Researcher: A loop glycine offers its backbone at the edge of a sheet in our target, the bacterial thiamine biosynthesis protein ThiS.

The target sequence is: MKVRVLKLGHAAKEVEVGAGTTVEEALQASGIEQDGYSVTVNGVGANLSASTREGDVIALVPKVEGGN

The starting minibinder, our first incumbent, is: DPTEKFLEIINKVYRKMRRRVRRRAKRRGLSKAQAERILQALVRTLTRIAARNPDKTEAEIEEELNEALDEEIERLQ

Modelled complex:
């Protein structure tokens, strides 16, 4: 299944993952580093252990006063 | 890859809007917390668009974000 990883302002990648893949595993597959960014799935804050679904958008978004 | 191209548009628009928020915050004397609240509202809108509306054009995305920006500015007044 395909999952999308978006690091706002920095990177975007679509990755192919298996059923039951977690948010953390999808991030690792993308090679995009979290760098203290907050994690959302489809616009909603999410746990790294959450399961992903076909076409999910995992977005890394800046934390308060964290970065540029 | 059309999906990656759409997400790169999302990033392009985000970078533009981040710069605009920072400029307006300086002009209006907004606190860092106020500027961050505005930016987080744009981030929520943009991630929702990325997840749900992959058929939007760059112009449509910018228009929606500009409306969200104006709404957040009005809330601070």
């Amino acid at each position: 299944m395909k999952v999308r990883v978006l690091k706002l302002g920095h990177a975007a990648k679509e990755v192919e993952v298996g059923a039951g893949t977690t948010v953390e595993e999808a991030l690792q597959a993308s090679g995009i580093e979290q760098d203290g960014y907050s994690v959302t799935v489809n616009g909603v804050g999410a746990n790294l252990s959450a399961s992903t679904r076909e076409g999910d958008v995992i977005a890394l978004v800046p934390k308060v006063e964290g970065g540029n | 890859d059309p999906t990656e191209k759409f997400l790169e548009i999302i990033n392009k628009v985000y970078r533009k809007m981040r710069r605009r928020v920072r400029r307006r915050a300086k002009r209006r004397g907004l606190s860092k917390a106020q500027a961050e609240r505005i930016l987080q509202a744009l981030v929520r809108t943009l991630t929702r668009i990325a997840a749900r509306n992959p058929d939007k054009t760059e112009a449509e995305i910018e228009e929606e974000l500009n409306e969200a920006l104006d709404e957040e500015i009005e809330r601070l007044q």

Modeller: Every structure and binding effect here is computed, not measured. Two binder helices lie against the target's strands and its Leu8–Gly9 loop. All mutations are in the binder.

Researcher: Take threonine 3 to alanine with glutamine 34 to lysine. Thr3 touches target Arg4 and hydrogen-bonds to target Glu14; Gln34 has no lasting contact. Which binds more strongly, variant or incumbent?

Modeller: Neither; they are predicted to be equivalent, so the incumbent stays. Ala3 only grazes both partners, and Lys34 makes no lasting contact.

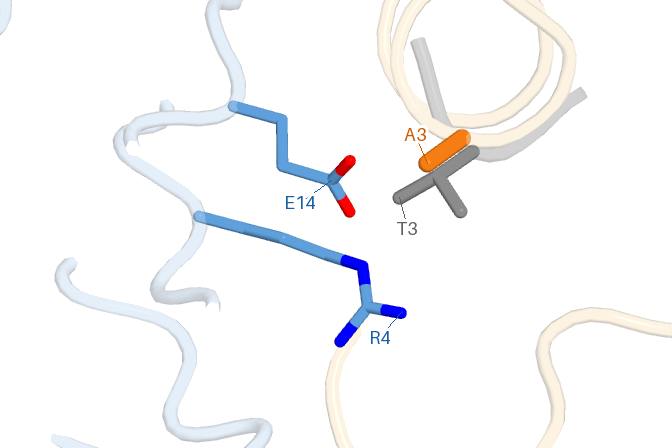
Threonine 3 to alanine near target Arg4 and Glu14, with the old side chain gray, the new orange and target residues blue. In every panel, a dashed line is a polar contact in that particular model; the text counts only contacts that most of the models share.

Researcher: Binder Ala50 brushes target Leu6 and Val57. Does alanine 50 to arginine gain or lose affinity?

Modeller: It loses much of its predicted affinity. No reliable pose emerges, perhaps because a long, charged side chain cannot fit this hydrophobic spot.

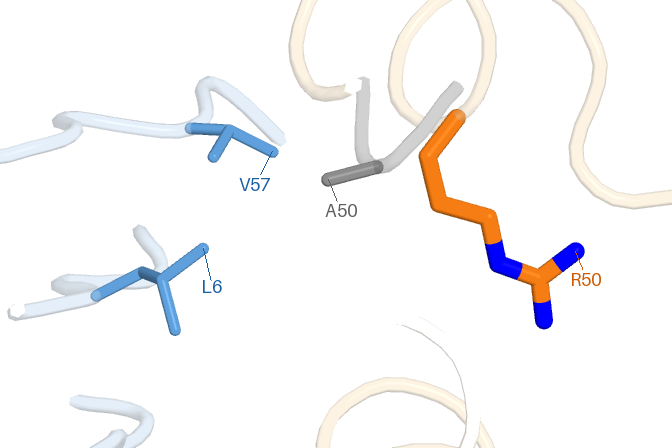
Alanine 50 to arginine near target Leu6 and Val57.

Researcher: Binder Leu7 rests on target Arg4, Leu6 and Ala12; binder Lys32 has no regular partner. Would ordering leucine 7 to phenylalanine with lysine 32 to aspartate give me a better binder?

Modeller: No, a worse one is predicted. Phe7 loses target Leu6, nearby contacts loosen, and Asp32 grazes target Asn68. The ring may be too bulky.

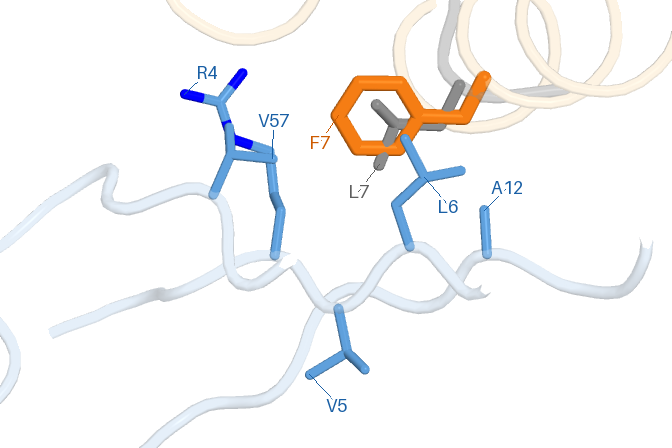
Leucine 7 to phenylalanine near target Arg4, Leu6 and Ala12.

Researcher: Binder Thr47 skims target Thr40, Gly43, Ala59 and Val61. Threonine 47 to leucine binds about as well as the incumbent: true or false?

Modeller: True, as modelled. Leu47 settles against target Leu8, Gly43 and Ala59, but the added packing brings no evident benefit.

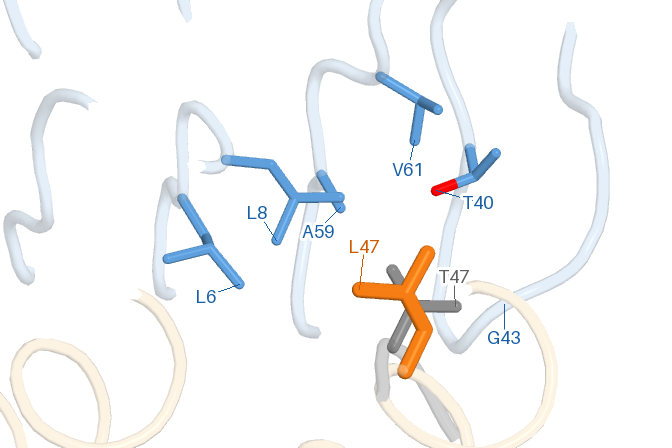
Threonine 47 to leucine near target Leu8, Gly43 and Ala59.

Researcher: Would binding be better or worse after arginine 22 to glutamine with glutamate 36 to tryptophan? Only Glu36 has a steady partner, target Val64.

Modeller: Neither; similar binding is expected. Trp36 spreads over target Pro62, Lys63, Glu65 and Gly66, a tail possibly too mobile to reward it.

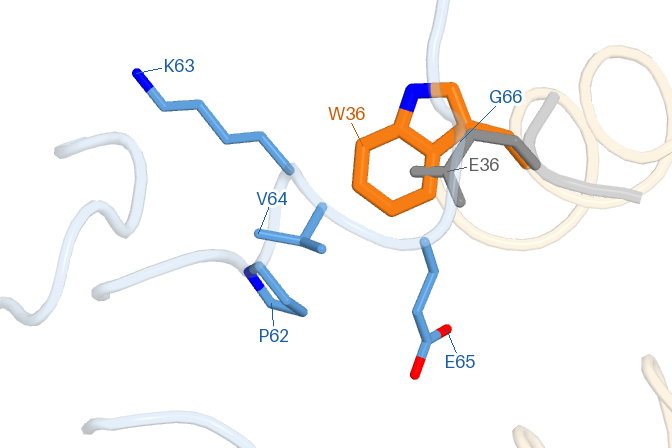
Glutamate 36 to tryptophan near target Pro62 through Gly66.

Researcher: Rank asparagine 11 to valine with tyrosine 14 to isoleucine against the incumbent. Both originals touch target Leu8 and Gly9, and Asn11 hydrogen-bonds to the target backbone at Gly9 and Ala11.

Modeller: The incumbent is predicted to bind far more strongly. Val11 disengages and Ile14 only brushes target Gly9. Valine's side chain cannot hydrogen-bond, though either mutation could be responsible.

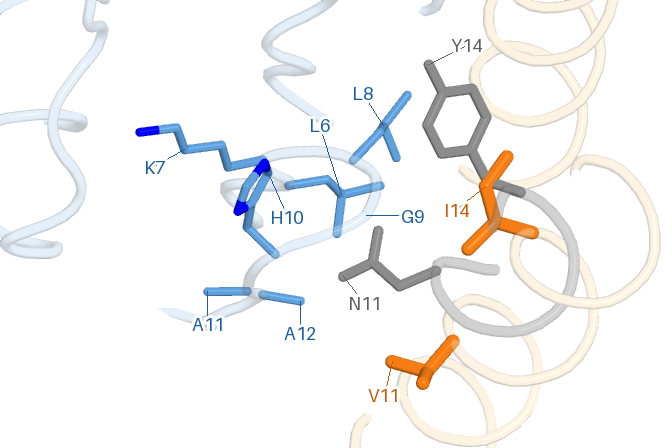
Asparagine 11 to valine and tyrosine 14 to isoleucine near target Leu6 through Ala12.

Researcher: Does asparagine 11 to valine gain or lose affinity when paired with alanine 51 to valine? Ala51 sits against target Asn42 and Val57.

Modeller: Predicted affinity falls sharply, with no dependable pose. Losing Asn11, common to both trials, is the likelier cause.

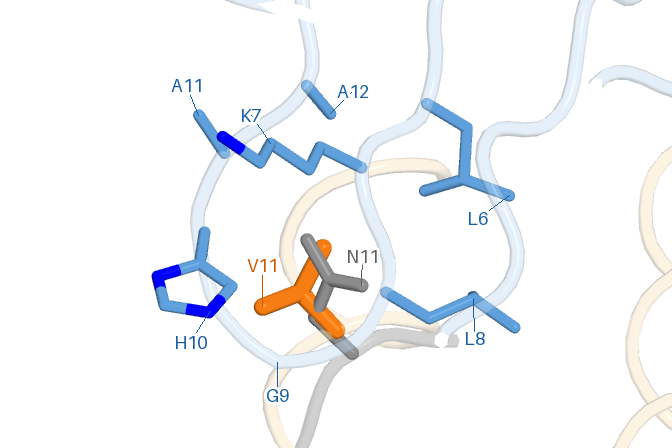
Asparagine 11 to valine near target Leu8, Gly9 and Ala11.

Researcher: Would ordering tyrosine 14 to arginine with glutamate 36 to aspartate improve things? Tyr14 covers target Leu8 and Gly9, while Glu36 meets target Val64.

Modeller: No, a far worse binder is expected. Asp36 keeps its partner, whereas Arg14 retains only target Leu8, suggesting the loop prefers tyrosine.

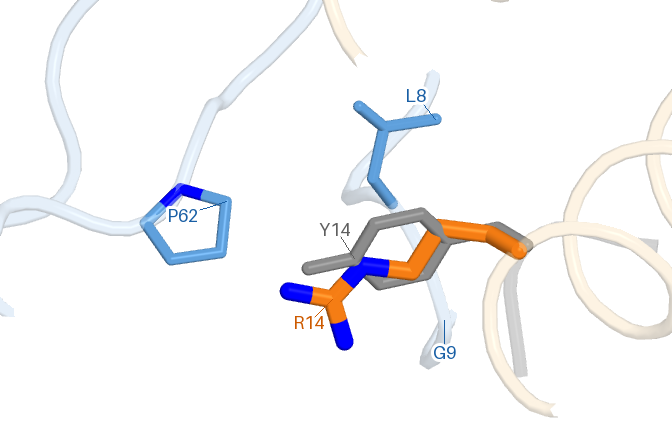
Tyrosine 14 to arginine near target Leu8, Gly9 and Pro62.

Researcher: Binder Leu46 grazes target Leu8, and binder Ala51 meets target Asn42 and Val57. Leucine 46 to proline with alanine 51 to valine matches the incumbent: true or false?

Modeller: True, by prediction, although proline usually strains helices. Pro46 disengages, Val51 keeps both partners, and gains and losses elsewhere may cancel.

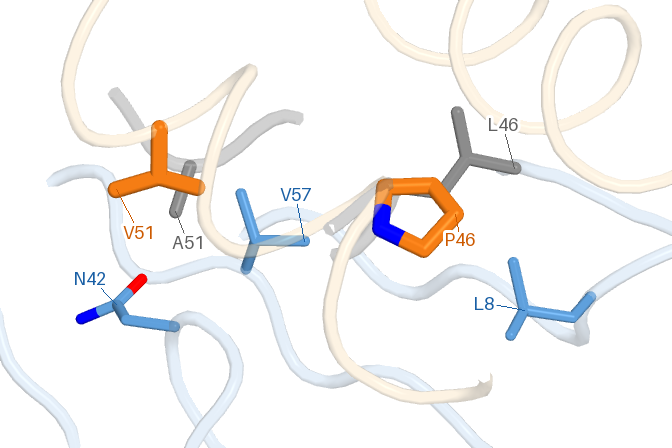
Leucine 46 to proline and alanine 51 to valine near target Leu8, Asn42 and Val57.

Researcher: Is binding better or worse after aspartate 1 to serine with alanine 51 to valine? Asp1 lies near target Glu14, also negative.

Modeller: Better, as computed, so both enter the incumbent. Ser1 brushes target Glu14, and Val51 still meets target Asn42 and Val57. Reduced repulsion, fuller packing or both could explain it.

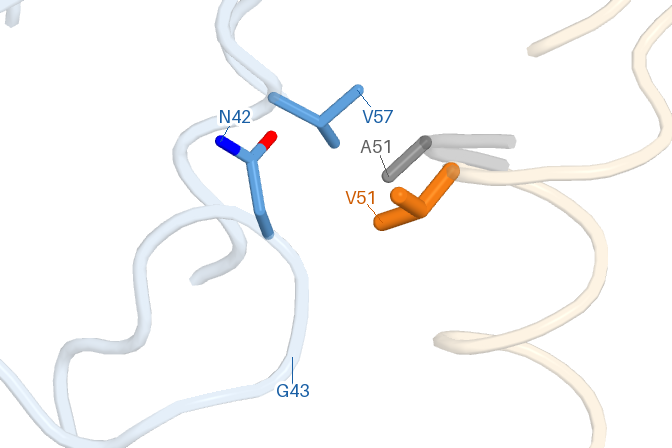
Alanine 51 to valine near target Asn42, Gly43 and Val57.

Researcher: How does asparagine 11 to aspartate with tyrosine 14 to phenylalanine rank against this incumbent? Both originals still hold the target's Leu8–Gly9 loop.

Modeller: The incumbent's predicted binding is far stronger. Asp11 keeps the bond to target Gly9 but loses that to Ala11, and Phe14 touches only target Leu8. Aspartate lacks asparagine's hydrogen-bond donor, though the missing tyrosine hydroxyl may also matter.

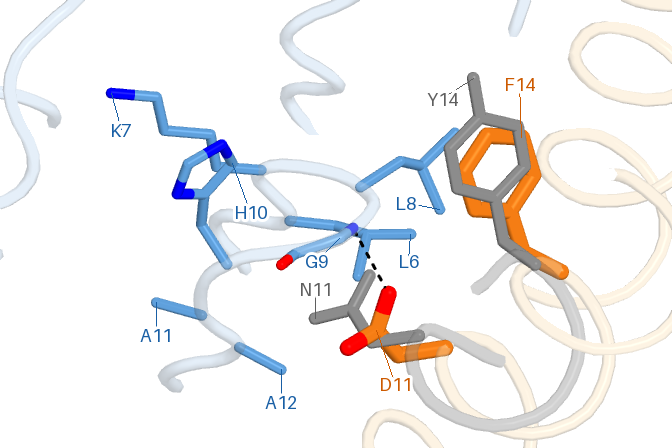
Asparagine 11 to aspartate and tyrosine 14 to phenylalanine near target Leu8, Gly9 and Ala11.

Researcher: Does asparagine 11 to aspartate gain or lose affinity alongside leucine 7 to alanine? Leu7 still contacts target Arg4, Leu6 and Ala12.

Modeller: A large loss is predicted, without a trustworthy pose. The pair probably weakens strand packing and loop bonding together.

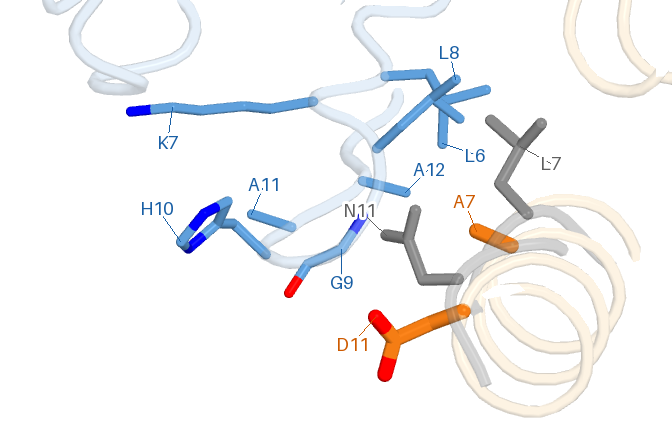
Asparagine 11 to aspartate and leucine 7 to alanine near target Leu6 through Ala12.

Researcher: Would ordering asparagine 11 to isoleucine alone, at that same loop contact, give me a better binder?

Modeller: No, the prediction is far worse, and no convincing pose forms. This isolates position 11: a branched hydrophobe apparently cannot replace the amide.

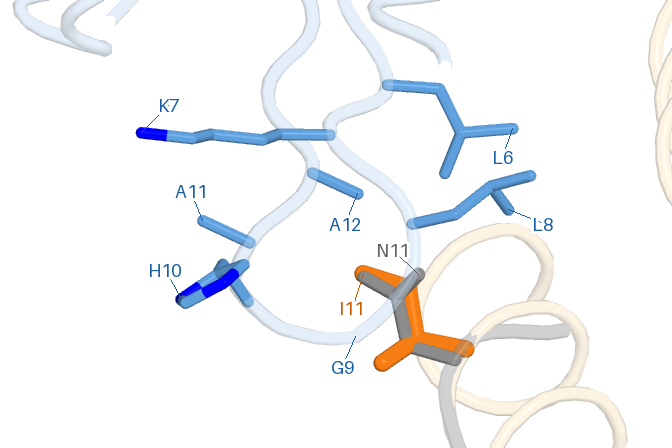
Asparagine 11 to isoleucine near target Leu8, Gly9 and Ala11.

Researcher: Binder Glu4 touches target Lys13 and Glu14, bonding to the latter's backbone; binder Gln40 meets target Val64. Glutamate 4 to tyrosine with glutamine 40 to serine leaves binding unchanged: true or false?

Modeller: False; modelled binding is far worse. Tyr4 shifts to target Ala12, Ser40 scarcely reaches target Val64, and binder Thr3 stops bonding to target Glu14. Either mutation might be responsible.

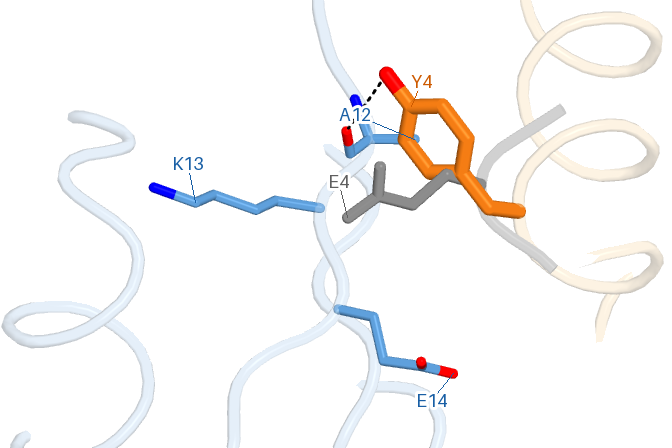
Glutamate 4 to tyrosine near target Ala12, Lys13 and Glu14.

Researcher: Is binding better or worse after threonine 3 to alanine alone? The incumbent's Thr3 touches target Arg4 and bonds to target Glu14.

Modeller: Better, by prediction, and it joins the incumbent. Ala3 rests on target Arg4, while binder Ser1 now hydrogen-bonds to target Glu14. That handover may explain the contrast with the first trial, whose binder still had Asp1, though it also differed at positions 34 and 51.

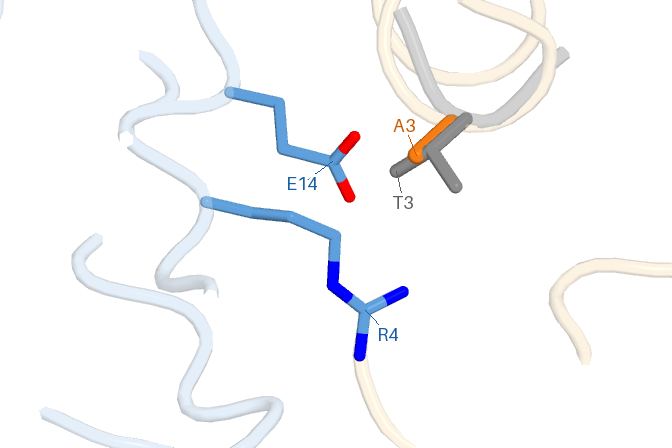
Threonine 3 to alanine near target Arg4 and Glu14.

Researcher: Rank lysine 26 to arginine with valine 43 to threonine against the incumbent. Lys26 has no lasting contact; Val43 lies against target Leu8 and Val61.

Modeller: The incumbent is predicted to be stronger. The contacts stay the same and offer no explanation, but a hydroxyl between hydrophobic side chains is plausibly costly.

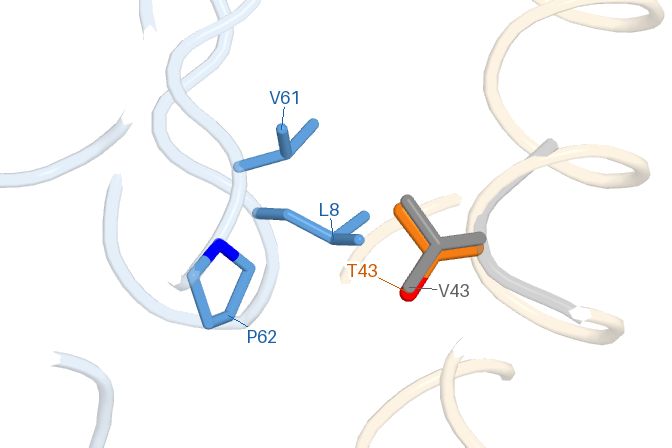
Valine 43 to threonine near target Leu8, Val61 and Pro62.

Researcher: Binder Leu42 has no regular target partner. Does leucine 42 to isoleucine gain or lose affinity?

Modeller: Neither; computed affinity is about the same, and the incumbent stays. Ile42 likewise sits outside the interface.

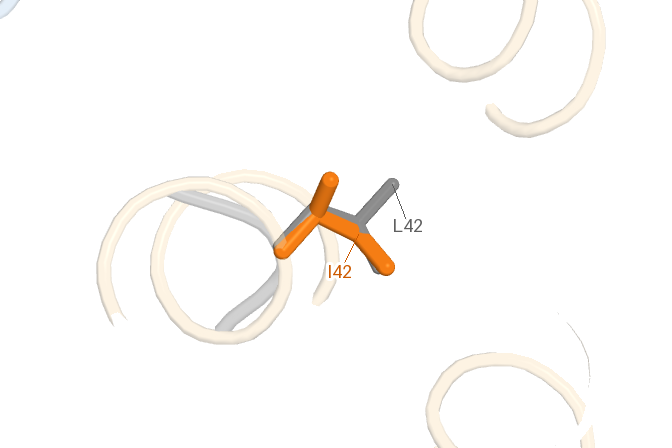
Leucine 42 to isoleucine, with no target residue close enough to draw.

Researcher: Would ordering asparagine 11 to alanine give me a better binder? Asn11 still bonds to target Gly9 and Ala11.

Modeller: No, a worse one is expected. The alanine only skims the target loop, without those bonds. Its small size may explain why it costs less than isoleucine does in an earlier incumbent.

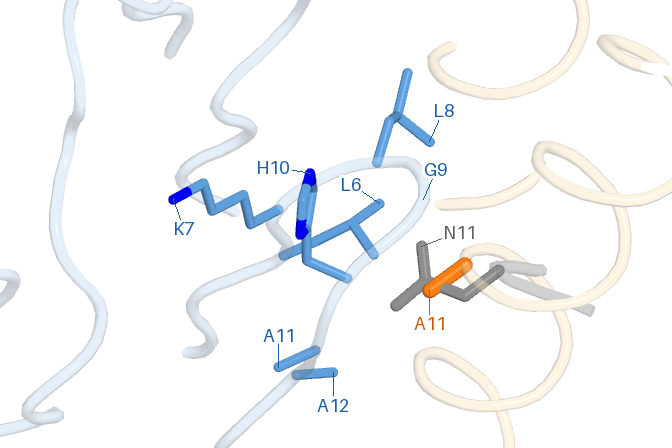
Asparagine 11 to alanine near target Leu6 through Ala12.

Researcher: Which design is best overall?

Modeller: The one carrying aspartate 1 to serine, threonine 3 to alanine and alanine 51 to valine, predicted to bind far better than the start.

Its sequence is: SPAEKFLEIINKVYRKMRRRVRRRAKRRGLSKAQAERILQALVRTLTRIAVRNPDKTEAEIEEELNEALDEEIERLQ

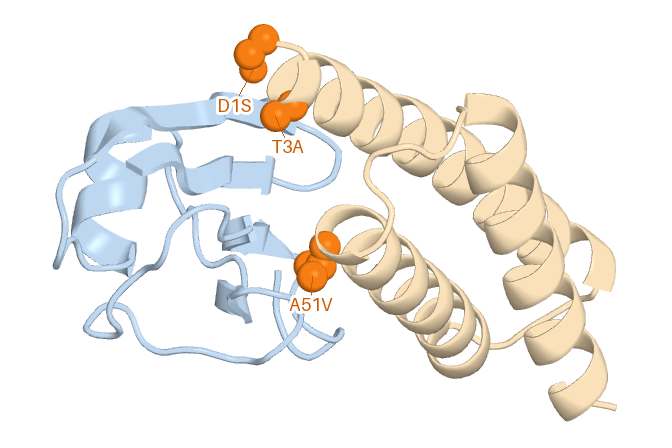
The final complex, target pale blue and binder pale orange, with side chains that differ from the start as orange spheres.

Researcher: What does this target want from a binder?

Modeller: The predictions most clearly favor binder Asn11, whose amide bonds to the target backbone at Gly9 and Ala11. Paired mutations suggest keeping binder Tyr14 over that loop, aliphatic Leu7 and Val43 on the target's hydrophobic patches, and polar Glu4 and Gln40 at the edges. They also favor small, neutral binder residues, Ser1 and Ala3, near target Glu14, in combination with binder Val51 against target Asn42 and Val57.

They argue against replacing binder Asn11, putting arginine at position 50 and, less certainly, adding a ring at 7 or a hydroxyl at 43. Larger hydrophobic side chains at binder positions 36 and 47 add contact without a predicted gain.